Editing a minibinder against a transcription-repair-coupling factor domain

The surface this binder covers is a short helix with its neighbouring loops and strands, on a transcription-repair-coupling factor C-terminal domain-containing protein from Gammaproteobacteria. The binder has 68 residues in three helices, and the middle helix makes most of the starting contacts.

Target sequence: MNLHVQELIPDDYLPDVHMRLILYKRIANADTFDALDDLKAEVIDRFGALPEAARSLFRSTEIRLASEALGIARIDVGPASGRLDFDADTPVHPLTVVGLVQGEADVYRLEDATTLRFSSATLAEPEARFEFVEGLLERLAPPVPAPVPASVAATA

Starting binder: GFFSFEEFRKDPEFLKKIRRELGKNFKSFLKEYLELRKENPKLDFSKLSELEERFERRLRRLLRELRQ

Folding the sequences together gives this model.
Amino acid sequence: MNLHVQELIPDDYLPDVHMRLILYKRIANADTFDALDDLKAEVIDRFGALPEAARSLFRSTEIRLASEALGIARIDVGPASGRLDFDADTPVHPLTVVGLVQGEADVYRLEDATTLRFSSATLAEPEARFEFVEGLLERLAPPVPAPVPASVAATA
Amino acid sequence: GFFSFEEFRKDPEFLKKIRRELGKNFKSFLKEYLELRKENPKLDFSKLSELEERFERRLRRLLRELRQ
């Protein structure tokens, strides 16, 4: 996963190299949004308000967690264009993807059955790039796969 | 923010089964869509609605089979 933004924790925020390396590892190993939120709160409590690079690191990690939940194997987003690669067990509703490609053909296109490509001038700025990706993942998030009674087969 | 499939996060084994089968249907459906678009570049709402109905029927059948 790569959003091409500065995510290195500054020396003047956390000077101890060993502690910085441990923090990177804890962030990378966070498996849930709650665990990541707890870690963020701990870091703020111990070292103060997050500098921009640390905010970006936590924000990118939230995007990673969201993408894993959506069965997205790869995100690569630069200043002009980006891509999402869907993995073998994606729960994303395929008609959501079709809706993006049909309704916003100047932004989204399917390269193949697993690769959604996109381009936008808004990707040039890192804040807007984050907002674009977060918005896209929110749009791809399915509701519960079926509007379900106890017996899904009986729904209609 | 968080995404809206909280119900399925509560049962990891059921979620794994559903995600595997949904992923197969995702790829199959997008391949079908790409073939239709290649043959008919100006797809209209009628054909998109037919594709949606077929997908929803396949999804309902899949979820019924996975409960067994």

All structures and binding effects here are computed, and none is measured. Each variant is made from the best design so far, the baseline, and compared with it. Edited positions always belong to the binder.

1. The first variant has R to D at position 20 and L to A at position 30. R20 grazes the target's A88 and D89, while L30 rests against its P94, L110 and A113. Judged against the baseline, the predicted hold is much looser, and no reliable pose emerges. Alanine probably leaves a hydrophobic gap, and aspartate may repel the target's D89, but the two effects can't be separated.

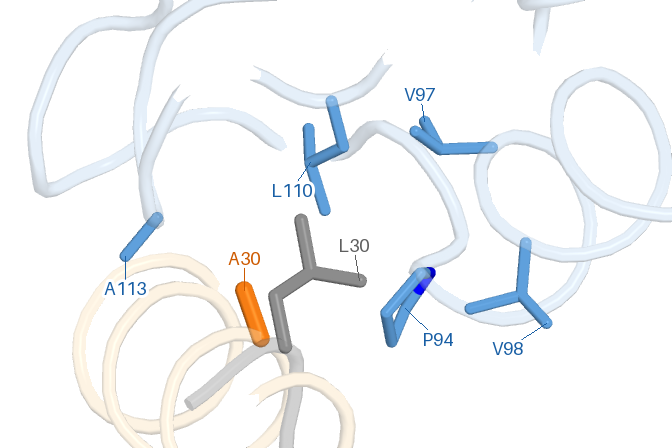
L to A at position 30 near P94, L110 and A113, with the old side chain gray, the new one orange and target residues blue. In every panel, a dashed line is a polar contact in that particular model; the text counts only contacts that most of the models share.

2. Next come R to A at position 19 and R to E at position 67. R19 hydrogen-bonds to the target backbone at E68 and D89 and lies against P91, whereas R67 only brushes the target's tail. Predicted binding deteriorates, and the binder can't be placed with confidence. I suspect the loss of R19's hydrogen bonds, though neither edit is tested alone.

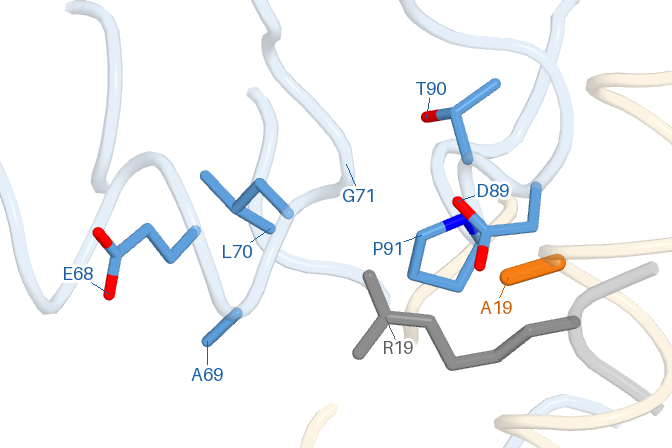
R to A at position 19, laid onto the earlier pose, near the target's E68, D89 and P91.

3. F to D at position 29 replaces a ring that sits on the target's P94 and L95. The way I read the prediction, this is a loss for binding. No dependable pose results, plausibly because a small charged group is poorly suited to covering two nonpolar side chains.

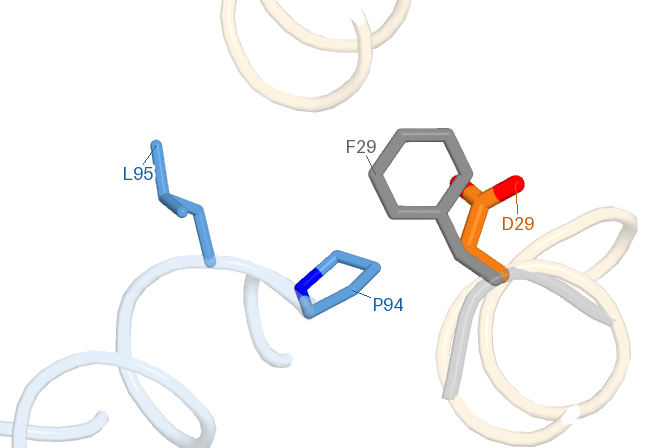
F to D at position 29, with the target's P94 and L95.

4. This variant combines F to W at position 3 and L to V at position 43, both in loops. F3 has no consistent target contact, and L43 lightly touches the target's Q102. The pair is a large predicted gain for binding and becomes the baseline. The pose shifts, W3 skims the target's P142, and the backbone of V43 hydrogen-bonds to Q102. That bond may help secure the edge of the interface, but neither edit can take the credit alone.

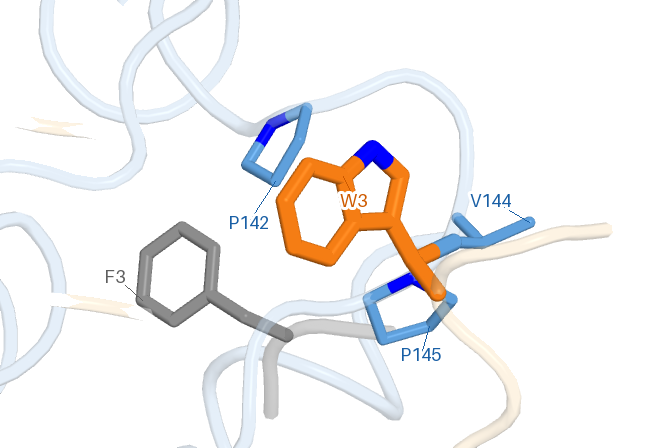
F to W at position 3, with the old binder laid onto the new pose, near the target's P142, V144 and P145.

5. Here the edits are F to V at position 5 and R to I at position 19. In the new baseline, F5 leans on the target's P147, and R19 bonds to the backbone of E68, A69 and D89 while forming a salt bridge with D89. The computed verdict is a badly impaired binder. Neither replacement keeps a stable contact, and as the pose moves, the binder's L22, G23 and V43 lose their links to the target's P91, T90 and Q102. Isoleucine can't supply arginine's polar bonds, which is a likely cause, though F5 may matter too.

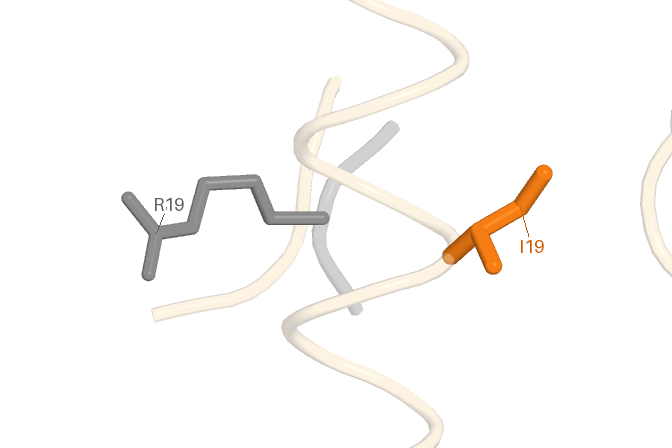
R to I at position 19, with the old binder laid onto the new pose and no target residue near enough to draw.

6. Y to F at position 33 removes just a hydroxyl. Y33 nestles against the target's V98, Q102 and L110 and hydrogen-bonds to Q102. With this edit in place, predicted binding is much weaker than the baseline's. The pose shifts and the ring keeps its neighbours, even adding the target's V101, but the hydrogen bond is gone. Extra packing apparently can't make up for it.

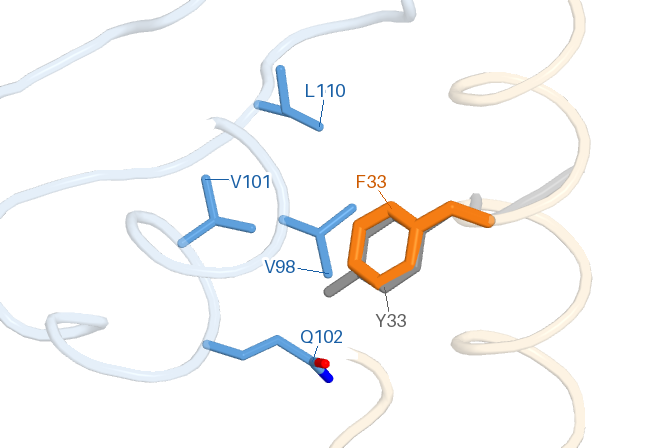
Y to F at position 33, with the target's V98, V101, Q102 and L110.

7. L to I at position 22 reshapes a side chain resting on the target's P91. Against the baseline, the modelled hold is looser. I22 still meets P91, but the binder's R19 loses its bond to the target's A69 backbone. Branching closer to the helix backbone may nudge this region out of alignment.

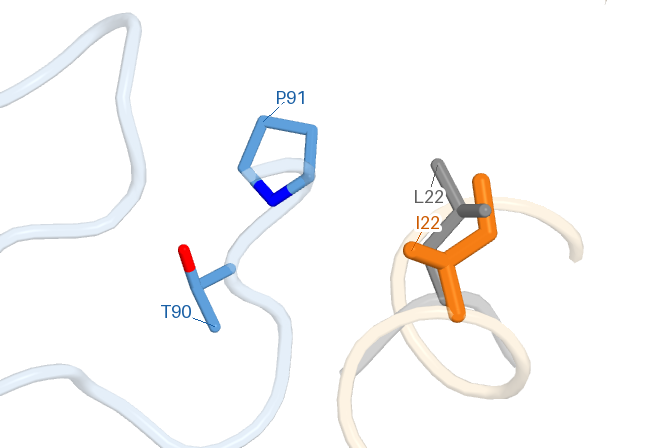
L to I at position 22, with the target's T90 and P91.

8. This one pairs G to N at position 1 with L to P at position 30. G1 makes no lasting contact, while L30 covers the target's P94, L110 and A113. Predicted binding deteriorates sharply, with no trustworthy pose. Proline is the likelier culprit, since it gives up leucine's reach and tends to break a helix.

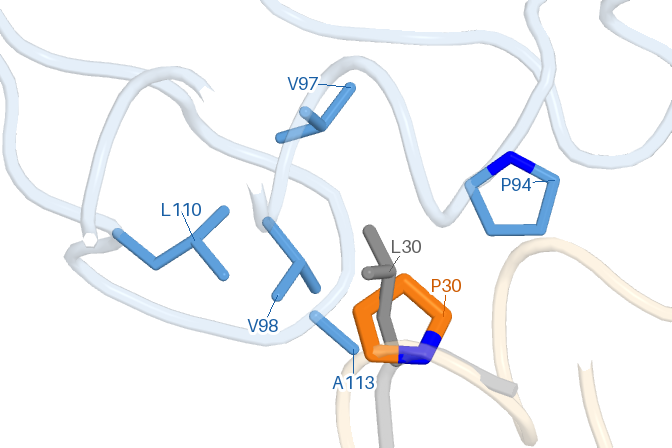
L to P at position 30, near the target's P94, L110 and A113.

9. K to R at position 42 changes a loop residue that only grazes the target's Q102. As I see it, this is a predicted gain for binding, and it is carried forward. R42 hydrogen-bonds to the backbone of Q102. The charge is unchanged, so the benefit probably comes from arginine's longer reach and broad hydrogen-bonding head.

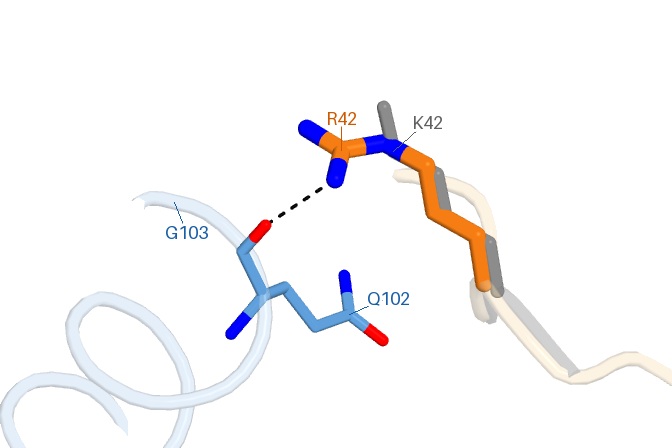
K to R at position 42, with the target's Q102 and G103.

10. R to L at position 20 revisits the residue skimming the target's A88 and D89. The edit is a computed gain for binding and joins the baseline. L20 touches those residues just as lightly, while elsewhere the binder's F8 settles onto the target's V148. The local contacts don't explain the gain.

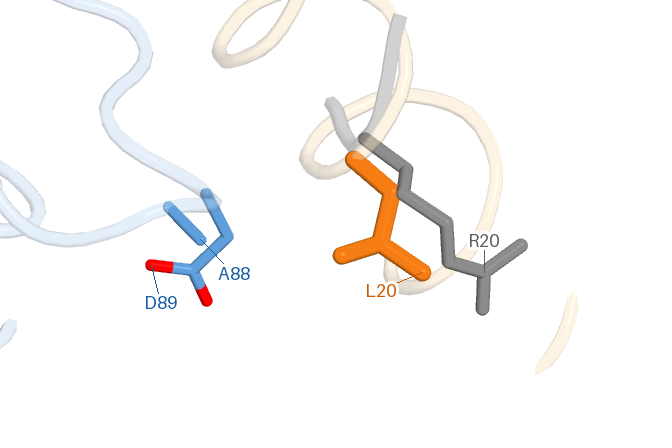
R to L at position 20, with the target's A88 and D89.

11. E to L at position 52 alters a third-helix residue lying against the target's L95. The predicted verdict is a severely impaired binder. L52 keeps that contact, but the pose shifts: the binder's F55 moves onto the target's H93 and P94, and F8 leaves V148. Leucine beside leucine looks attractive, yet it may pull the binder into a poorer overall fit.

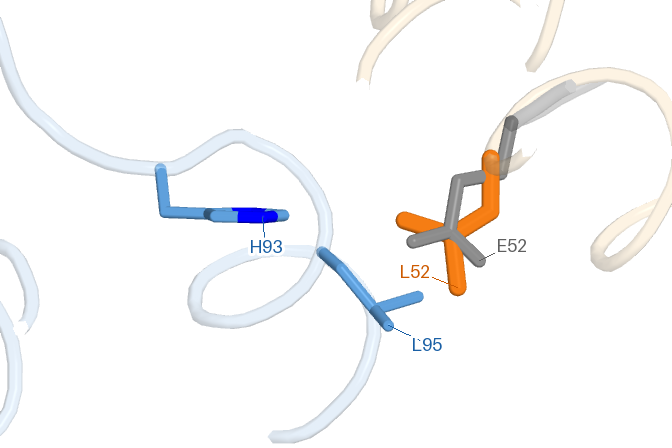
E to L at position 52, with the target's H93 and L95.

12. Now K to E at position 31 accompanies Y to F at position 33. K31 brushes the target's A113, and Y33 packs against and bonds to its Q102. With both in place, expected binding is weaker than the baseline's. E31 sits more closely on A113, and the binder's L30 and F55 gain packing, but F33 lacks the hydrogen bond. Variant 6 makes that missing bond the leading suspect.

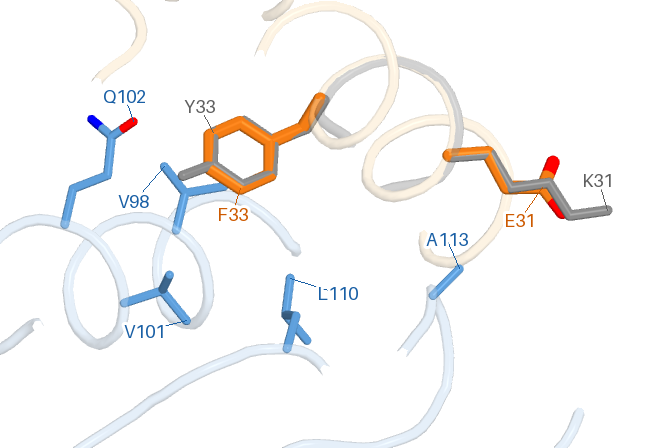
Y to F at position 33 and K to E at position 31, with the target's V98, Q102, L110 and A113.

13. The edits here are S to Y at position 4 and L to I at position 22. S4 has no regular target contact, and L22 rests on the target's P91. Compared with the baseline, the predicted hold is far looser. In a shifted pose, Y4 reaches the target's H93, I22 only skims T90 and P91, and the backbone bond from the binder's G23 to T90 disappears. Isoleucine already fared poorly alone, and the bulky tyrosine may add to the displacement.

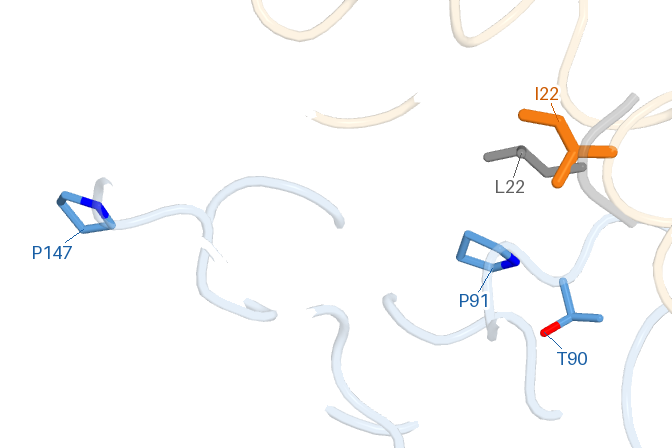
L to I at position 22, with the target's T90, P91 and P147.

14. K to E at position 31 now comes alone, reversing a charge that lightly touches the target's A113. Predicted binding remains comparable, and the baseline stays. E31 makes the same glancing contact, so charge seems unimportant here. That points further to position 33 as the problem in variant 12.

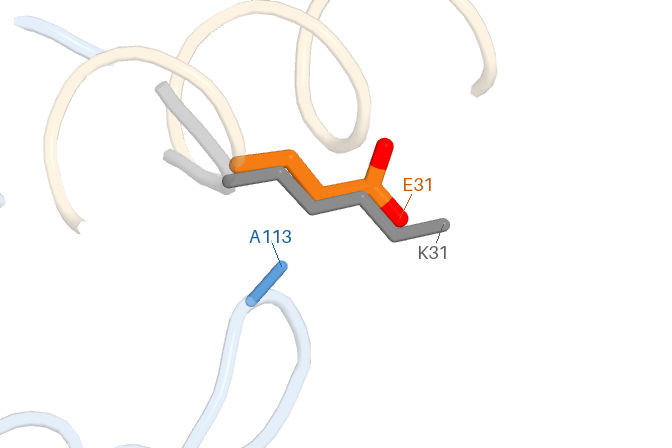
K to E at position 31, with the target's A113.

15. This variant has Y to H at position 33 and R to Y at position 42. Both old residues hydrogen-bond to the target's Q102, with R42 reaching its backbone. I read the prediction as a large loss for binding. No convincing pose is found. Histidine is shorter than tyrosine and tyrosine less flexible than arginine, so both bonds may fail, although the blame can't be divided.

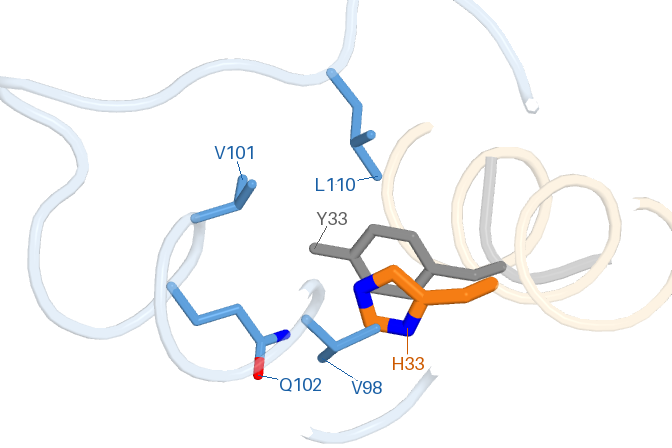
Y to H at position 33, with the target's V98, V101, Q102 and L110.

16. Y to F at position 33 returns with L to V at position 59. Y33 has its usual packing and bond to the target's Q102, while L59 stays clear of the target. Together they are a predicted loss for binding. The pose shifts, V59 also makes no steady contact, and F33 again packs without the hydrogen bond. This fits the other F33 variants, though valine's share is unknown.

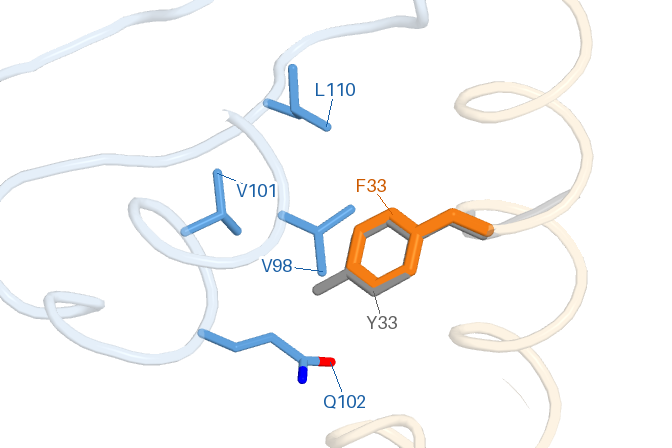
Y to F at position 33, near the target's V98, Q102 and L110.

17. P to L at position 41 comes with L to Y at position 48. P41 brushes the target's Q102, and L48 lies on its V98. The modelled verdict is a greatly impaired binder with no reliable pose. Tyrosine may crowd V98, or losing proline may loosen the loop carrying the binder's R42 and V43.

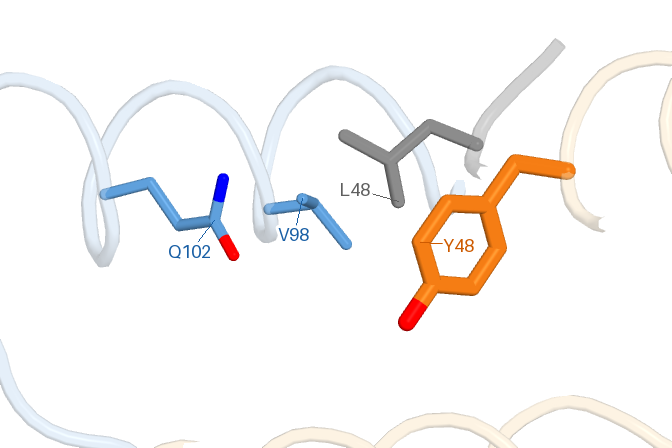
L to Y at position 48, laid onto the earlier pose, with the target's V98 and Q102.

The best design overall is variant 10, which carries W3, L20, R42 and V43. It is predicted to bind far better than the start, with a confidently modelled interface.

Final binder: GFWSFEEFRKDPEFLKKIRLELGKNFKSFLKEYLELRKENPRVDFSKLSELEERFERRLRRLLRELRQ

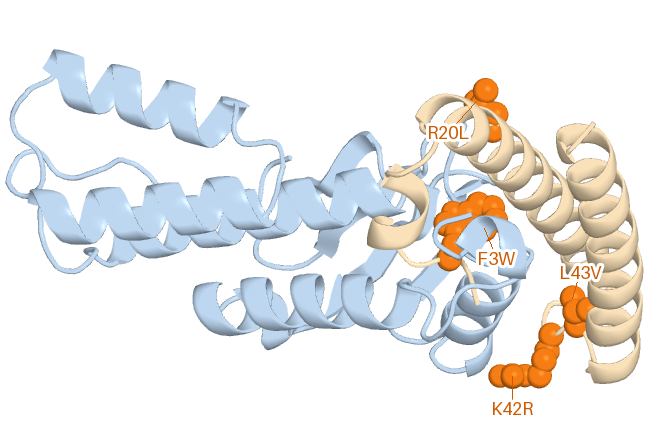
The whole final complex, with the target pale blue, the binder pale orange and the changed side chains as orange spheres.

For this target, the predictions favor a hydrophobic middle with polar anchors on either side. In the middle, the binder's F26, F29, L30 and L34 cover the patch around the target's P94, L95, V97 and L110, which appears to need sizeable nonpolar side chains. On one side, keep R19 for the target's D89 and nearby backbone, L22 on P91, and G23 in backbone contact with T90. On the other, the target's Q102 is best served by the binder's Y33 hydroxyl, R42 side chain and V43 backbone. Position 20 does better with leucine than arginine, and position 31 accepts lysine or glutamate.

The predictions argue against aspartate at 29, isoleucine at 22, phenylalanine at 33 and leucine at 52. Replacing R19, L30 or L48 also looks risky, though that evidence comes only from paired edits. Added packing is no guarantee of better predicted binding, especially when it shifts the pose or costs a hydrogen bond.